Shaping a minibinder against a Pseudovibrio thiopurine S-methyltransferase

The target is thiopurine S-methyltransferase from Pseudovibrio, or possibly one domain of it: MSTQDMDHRKQLHERLDKLEGASDGSWESRKSWFEQVYTSANGDTNEIPWAELKPKEPLAKWLEANNGQGRTALDVGCGLGDNANALHMAGWKTSAFDVAPSAIKWATSRFPAGEVEFRCADLMNPPQDWVGKFDLVYECYTLQAVSSELRKSFVKPLKSLVAPGGTLIILTRYCEEDEDASGPPWPLTNSELSMFCDDNFEQSVRYTYTLHKEDGRTIPHIWLELKRKA

The starting design is a minibinder of 81 residues: MAEERFVLEFGERGEEVIIVTREDDRWTIALYRRDKDGNLTPRPRLDFPDDEDFEVTFTNPDGQKLRIRVIDGRLSTEYLR

Predicted starting complex, target first:
Amino acid sequence: MSTQDMDHRKQLHERLDKLEGASDGSWESRKSWFEQVYTSANGDTNEIPWAELKPKEPLAKWLEANNGQGRTALDVGCGLGDNANALHMAGWKTSAFDVAPSAIKWATSRFPAGEVEFRCADLMNPPQDWVGKFDLVYECYTLQAVSSELRKSFVKPLKSLVAPGGTLIILTRYCEEDEDASGPPWPLTNSELSMFCDDNFEQSVRYTYTLHKEDGRTIPHIWLELKRKA
Amino acid sequence: MAEERFVLEFGERGEEVIIVTREDDRWTIALYRRDKDGNLTPRPRLDFPDDEDFEVTFTNPDGQKLRIRVIDGRLSTEYLR
């Protein structure tokens, strides 16, 4: 990332932080803010602060060993569609959703072959036809985009999308229990992640790693895989 | 550069297998699960350039932790707990 790109991202974050809903805990205001980010970008991906225009590297590496072979996958909070497209390219029959209608319109225009099913949907009230449907549910960075109070409300709906015998993957920023995590994004704690575990959802893989940003920051991340009982 | 390969196991039955490889200027950390017949099922893989420092910590369901760290091209591993 060049020095000019870093200056642009700083100015972009400052501008977006002034929009209503930028740090508000209300789900309605957060949804509105996400839509405003996409509409205000006016088709320019450089105006979307989280747009990397490539799949997350841990997902890309996971997919090298985990071809879908026609099994079903869901990308939660898909944004511009890069992770969803990666799932599709690796043989998964892929659906993807985001709460922002403009994100879905944009993702569809980027990947127009019609091979990923992009839908505008709200994780708080997922489509009934998706309950128990997916052999793989991939969540990346959506939980960290809402406050800890709202996260509690997403646990049951997110788990409900996983088919019996299926897998839930959560990739997110991570912090210790007693850290003051100003946001957004708000890193998840071990206690928050444990809310996904129960008799029907067992941890199969868990690791943490650190991303080193060009501005010198180090950002801990966690990859958590849970297997739903058959 | 010659391939270097390290096999690490943890879990009460050695069911968590991690293979760390240094090849072609990269470190690869590949996690596998060993089944009752000894077969390895692939899990996530991580890749890092061999000229960068990194640290990854795996935690199994029993809460046991394995830290894999490369500092100045030198691999160290530590079972935490």

The site on the target combines a helical patch, including Lys61, Trp62 and Glu64, with a strand running from Gln203 to His212. The binder's fifth strand pairs with that strand through backbone hydrogen bonds, while its fourth reaches across to the helical patch. All structures and effects on binding here are computed, not measured. Each trial mutates the reference, meaning the best design so far.

Problem: Is the Asp53 to Gly variant a predicted improvement over the starting design?

Solution: Yes, a large one, and it becomes the reference. In the binder's fifth strand, Asp53 only grazes the target's His212, whereas Gly53 forms a backbone hydrogen bond with it. Glycine's flexibility may let the strand pairing extend. The gain comes even though binder Arg45 loses its salt bridge to target Glu64.

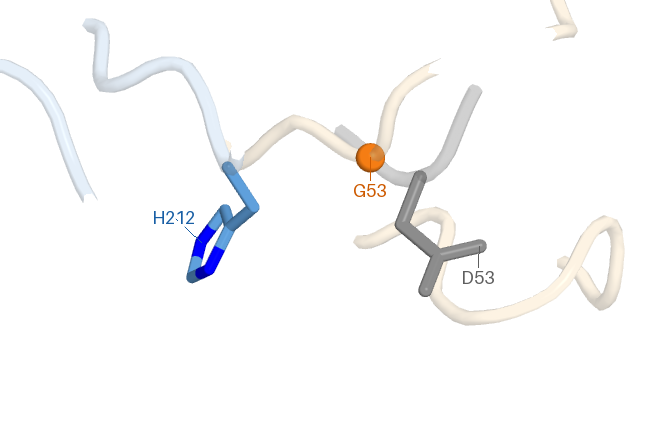
Asp53 to Gly beside His212, with the old side chain gray, the new residue orange and the target blue. In every panel, a dashed line is a polar contact in that particular model; a bond that most other predictions lack is treated as absent in the text.

Problem: How should Phe54 to Ala with Lys65 to Arg be ranked against the reference?

Solution: Far below it, with no reliable placement predicted. Phe54, in the fifth strand, only brushes target Thr210, Leu211 and His212, and Lys65, in the sixth, has no lasting contact. These sparse contacts explain little, and neither mutation can be singled out.

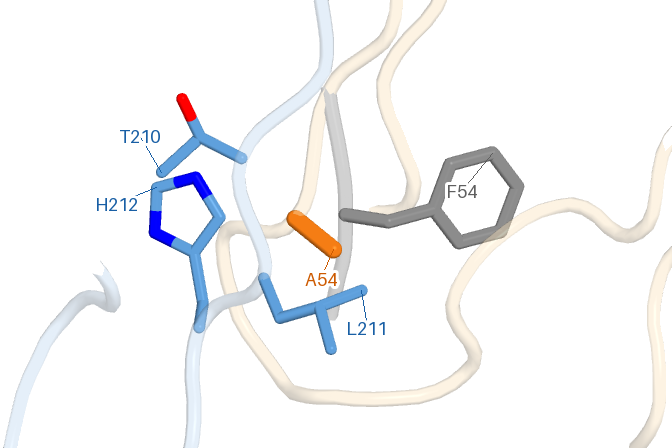
Phe54 to Ala, overlaid on the earlier pose near target Thr210, Leu211 and His212.

Problem: What happens to predicted affinity when Thr59 to Glu and Asn60 to Ala enter the fifth strand?

Solution: It falls. Glu59 keeps threonine's contacts with target Gln203 and Arg206 and adds a salt bridge to Arg206. Ala60, like the asparagine, just skims Gln203. The contacts leave the decline unexplained.

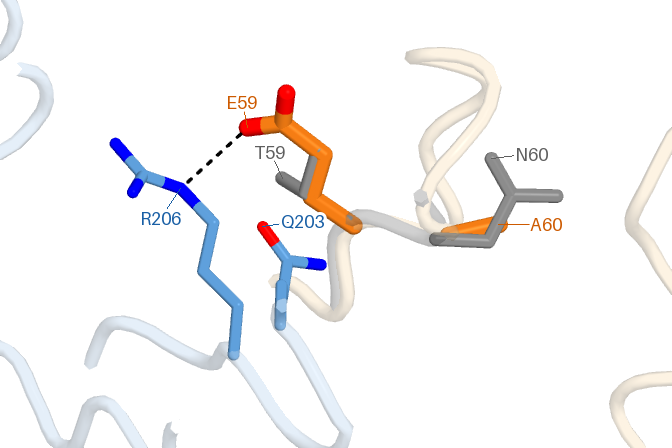
Thr59 to Glu and Asn60 to Ala, with target Gln203 and Arg206.

Problem: Will Leu46 to Ala let the binder engage the target more strongly in the model?

Solution: No, far less strongly. Leu46, in the fourth strand, rests against target Tyr207, and with alanine there the binder finds no dependable position. A methyl group is probably too small to replace leucine's hydrophobic contact with the ring.

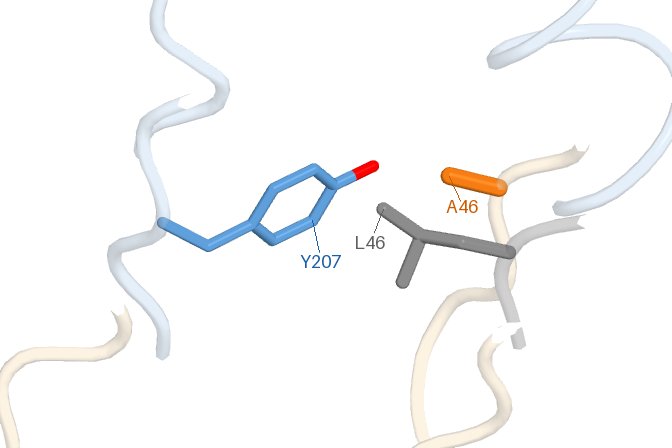
Leu46 to Ala beside target Tyr207.

Problem: Where does Asp47 to Lys with Glu52 to Asp land relative to the reference?

Solution: Far below it in the prediction. Asp47, in the fourth strand, forms a salt bridge with target Lys61, while Lys47 only grazes Lys61 and Glu64. Shortening loop residue 52 removes its faint contact with target His212 and Lys213. Binder Gly53 also loses its hydrogen bond, and Arg43 and Phe48 lose packing. Charge reversal beside a lysine is a plausible cause, though not an isolated one.

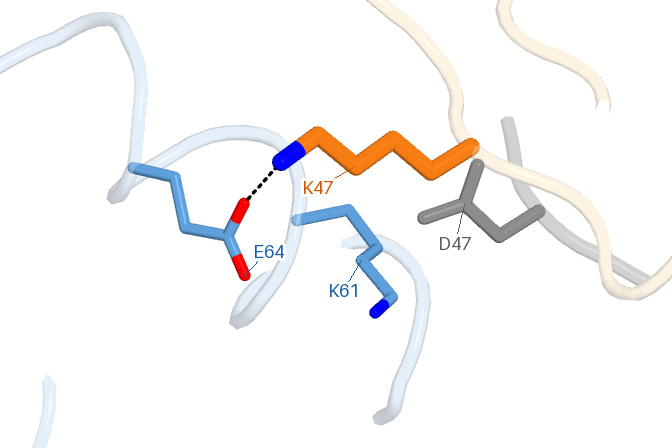
Asp47 to Lys near target Lys61 and Glu64.

Problem: Is Arg45 to Lys with Phe54 to Leu a predicted improvement?

Solution: No, it is a large step backward. In the fourth strand, Lys45 brushes target Pro58 and Trp62 as well as the Lys61 that arginine skims. Leu54 loses phenylalanine's light contacts, and binder Asp47 now lies near the like-charged target Glu57. These small shifts do not clearly account for such a drop.

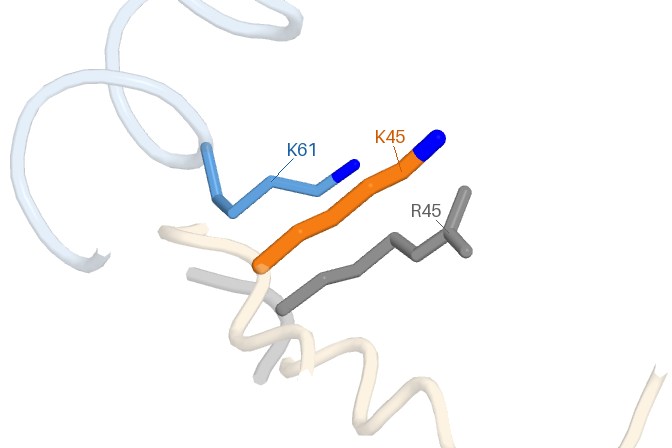
Arg45 to Lys beside target Lys61.

Problem: How should Leu46 to Tyr with Asp47 to Glu be ranked?

Solution: Far below the reference, with a different predicted pose. Tyr46 keeps leucine's partner, target Tyr207, adds Trp62 and Val205, and hydrogen bonds to Glu225. Glu47, however, loses the bridge to target Lys61 and sits near the negative Glu64. The larger side chains may not fit the original arrangement, and tyrosine's extra contacts do not rescue the pair.

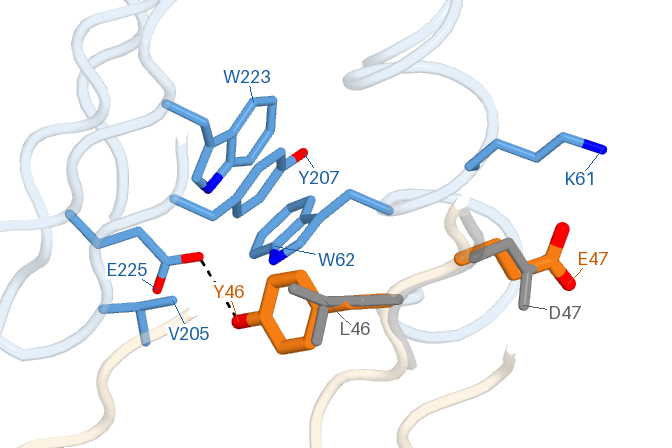
Leu46 to Tyr and Asp47 to Glu, with the old binder overlaid on the new pose, near target Lys61, Trp62, Val205, Tyr207, Trp223 and Glu225.

Problem: What do Arg43 to Phe and Glu52 to Ala do to predicted affinity?

Solution: It falls sharply. In the fourth strand, Phe43 still lies against target Val205, but its ring cannot make arginine's hydrogen bond to the Ser204 backbone, which binder Arg33 now supplies. Ala52 loses the slight contact with target His212 and Lys213. Either loss could matter.

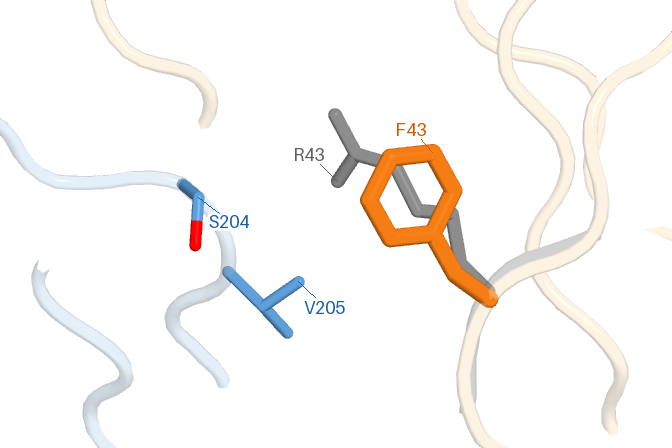
Arg43 to Phe beside target Ser204 and Val205.

Problem: Will Thr57 to Pro with Phe58 to Tyr strengthen modelled binding?

Solution: No, it is far weaker, and the binder's placement becomes uncertain. In the reference's fifth strand, Thr57 pairs backbone to backbone with target Thr208, and Phe58 leans on Tyr207. Proline lacks an amide hydrogen and probably disrupts the pairing, although the tyrosine may contribute.

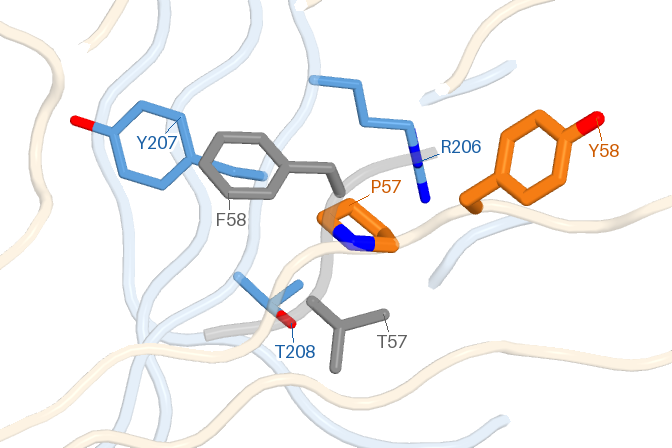
Thr57 to Pro and Phe58 to Tyr, overlaid on the earlier pose beside target Arg206, Tyr207 and Thr208.

Problem: Where does Pro44 to Ala with Thr59 to Glu land?

Solution: Above the reference in the prediction, so both mutations are kept. In the fourth strand, Pro44 contacts target Trp62 and Val205, whereas Ala44 meets Tyr207. Binder Leu46 gains target Tyr209, and binder Val56 leaves Tyr207. Glu59 again bridges to target Arg206. Since that bridge also appears in a losing pair, removing proline may help by letting the strand resettle, but neither mutation is tested alone.

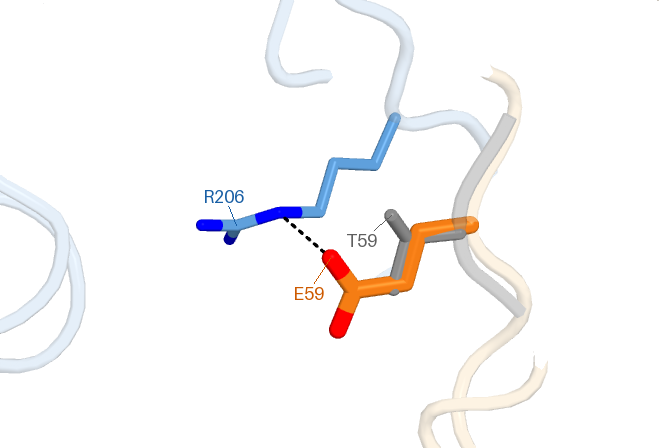
Thr59 to Glu beside target Arg206.

Problem: Is Asp25 to Gly a predicted improvement?

Solution: No, it is on par, and the reference stands. Neither residue at this binder loop position makes steady contact with the target, which probably explains the indifference.

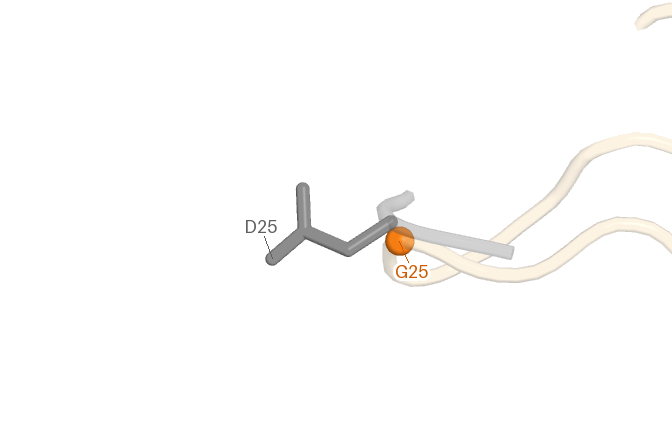
Asp25 to Gly, with no target residue near enough to draw.

Problem: How should Pro61 to Ala be ranked?

Solution: Level with the reference in the model, so it is not kept. Both versions of this binder loop residue merely skim target Gln203. Binder Arg43 gains a hydrogen bond to the target's Ser204 backbone, without evident benefit.

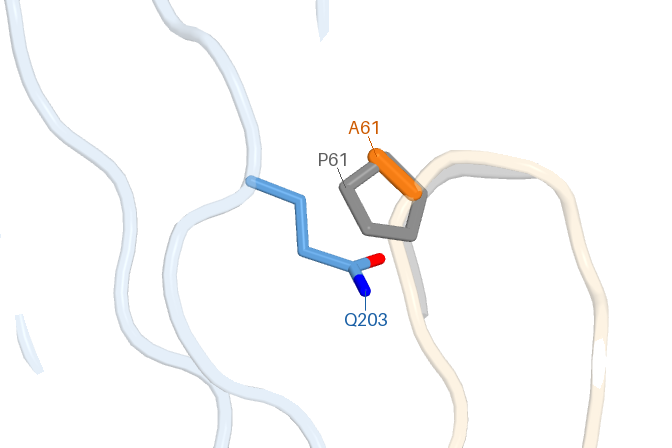
Pro61 to Ala near target Gln203.

Problem: What happens to predicted affinity with Ile18 to Val and Phe54 to Ala?

Solution: It rises, and this variant becomes the reference. Position 18, in the second strand, stays out of contact, and Ala54 grazes target Thr210, Leu211 and His212 as phenylalanine does. The differences lie elsewhere: binder Arg45 regains its bridge to target Glu64, Glu52 settles against Lys213, and Val56 returns to Tyr207, while binder Phe48 leaves Leu211. A subtle repositioning may be responsible. Ala54 fares badly in the earlier pairing with Arg65, so the surrounding sequence appears to matter.

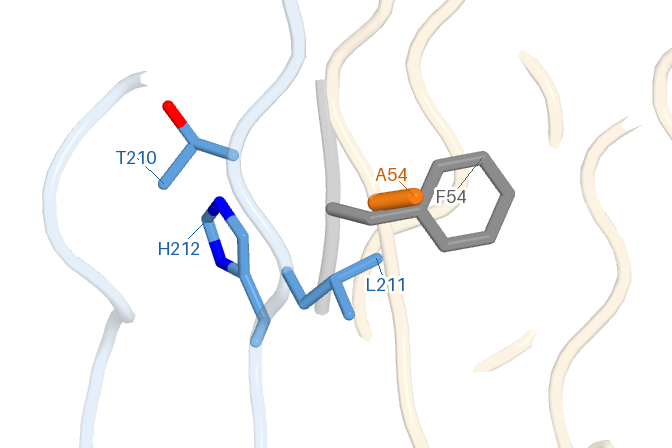
Phe54 to Ala beside target Thr210, Leu211 and His212.

Problem: Will Ala54 to Met with Asn60 to Tyr tighten modelled binding?

Solution: No, it stays about the same, and neither is kept. The longer Met54 nestles against target Tyr209 and Leu211, and binder Leu31 gains Val205, but binder Leu46 loses Tyr209. Tyr60 still only brushes target Gln203. The packing gains and loss may cancel.

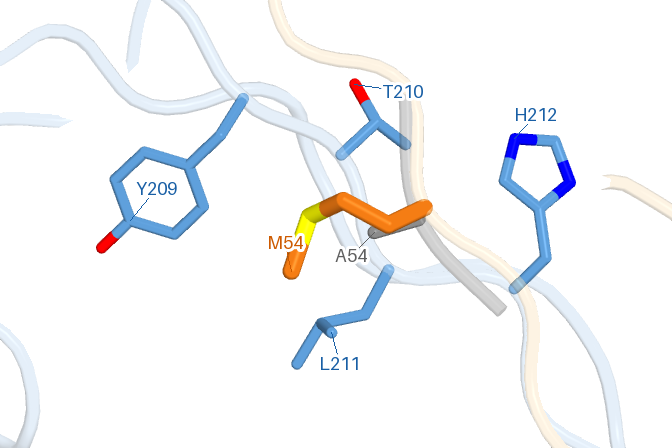
Ala54 to Met among target Tyr209, Thr210, Leu211 and His212.

Problem: Where does Asn60 to Ala land on its own?

Solution: On par in the prediction, leaving the reference unchanged. Either side chain only skims target Gln203, suggesting that little depends on this position in the present design.

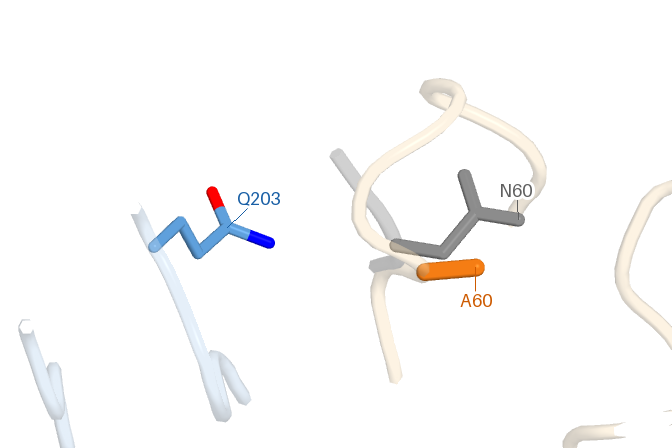
Asn60 to Ala near target Gln203.

The best design overall carries Ile18 to Val, Pro44 to Ala, Asp53 to Gly, Phe54 to Ala and Thr59 to Glu. It is predicted to bind far better than the start, through a confidently modelled interface: MAEERFVLEFGERGEEVVIVTREDDRWTIALYRRDKDGNLTPRARLDFPDDEGAEVTFENPDGQKLRIRVIDGRLSTEYLR

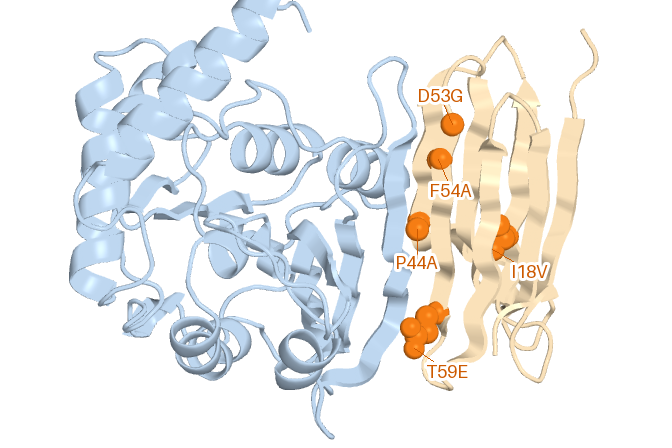
The final complex, with the target pale blue, the binder pale orange and the changed side chains as orange spheres.

For this target, the predictions favor an unbroken strand pairing, in which binder residues 53, 55, 57 and 59 bond to the backbone of target His212, Thr210, Thr208 and Arg206. Glycine at 53 is the clearest single gain. They also favor hydrophobic cover for target Tyr207 from binder Ala44, Val56, Phe58 and a medium-sized Leu46.

Around this core, the favored binder places Asp47 against target Lys61, Arg45 against Glu64, Glu59 against Arg206, and Arg43 at Ser204 and Val205, although these choices are tested only in pairs. Binder positions 25, 60 and 61 offer little, and position 54 needs no bulk in the final setting. The predictions argue against shrinking Leu46 and, less certainly, against tyrosine there, proline within the paired strand, or replacing Asp47 with a positive or longer side chain.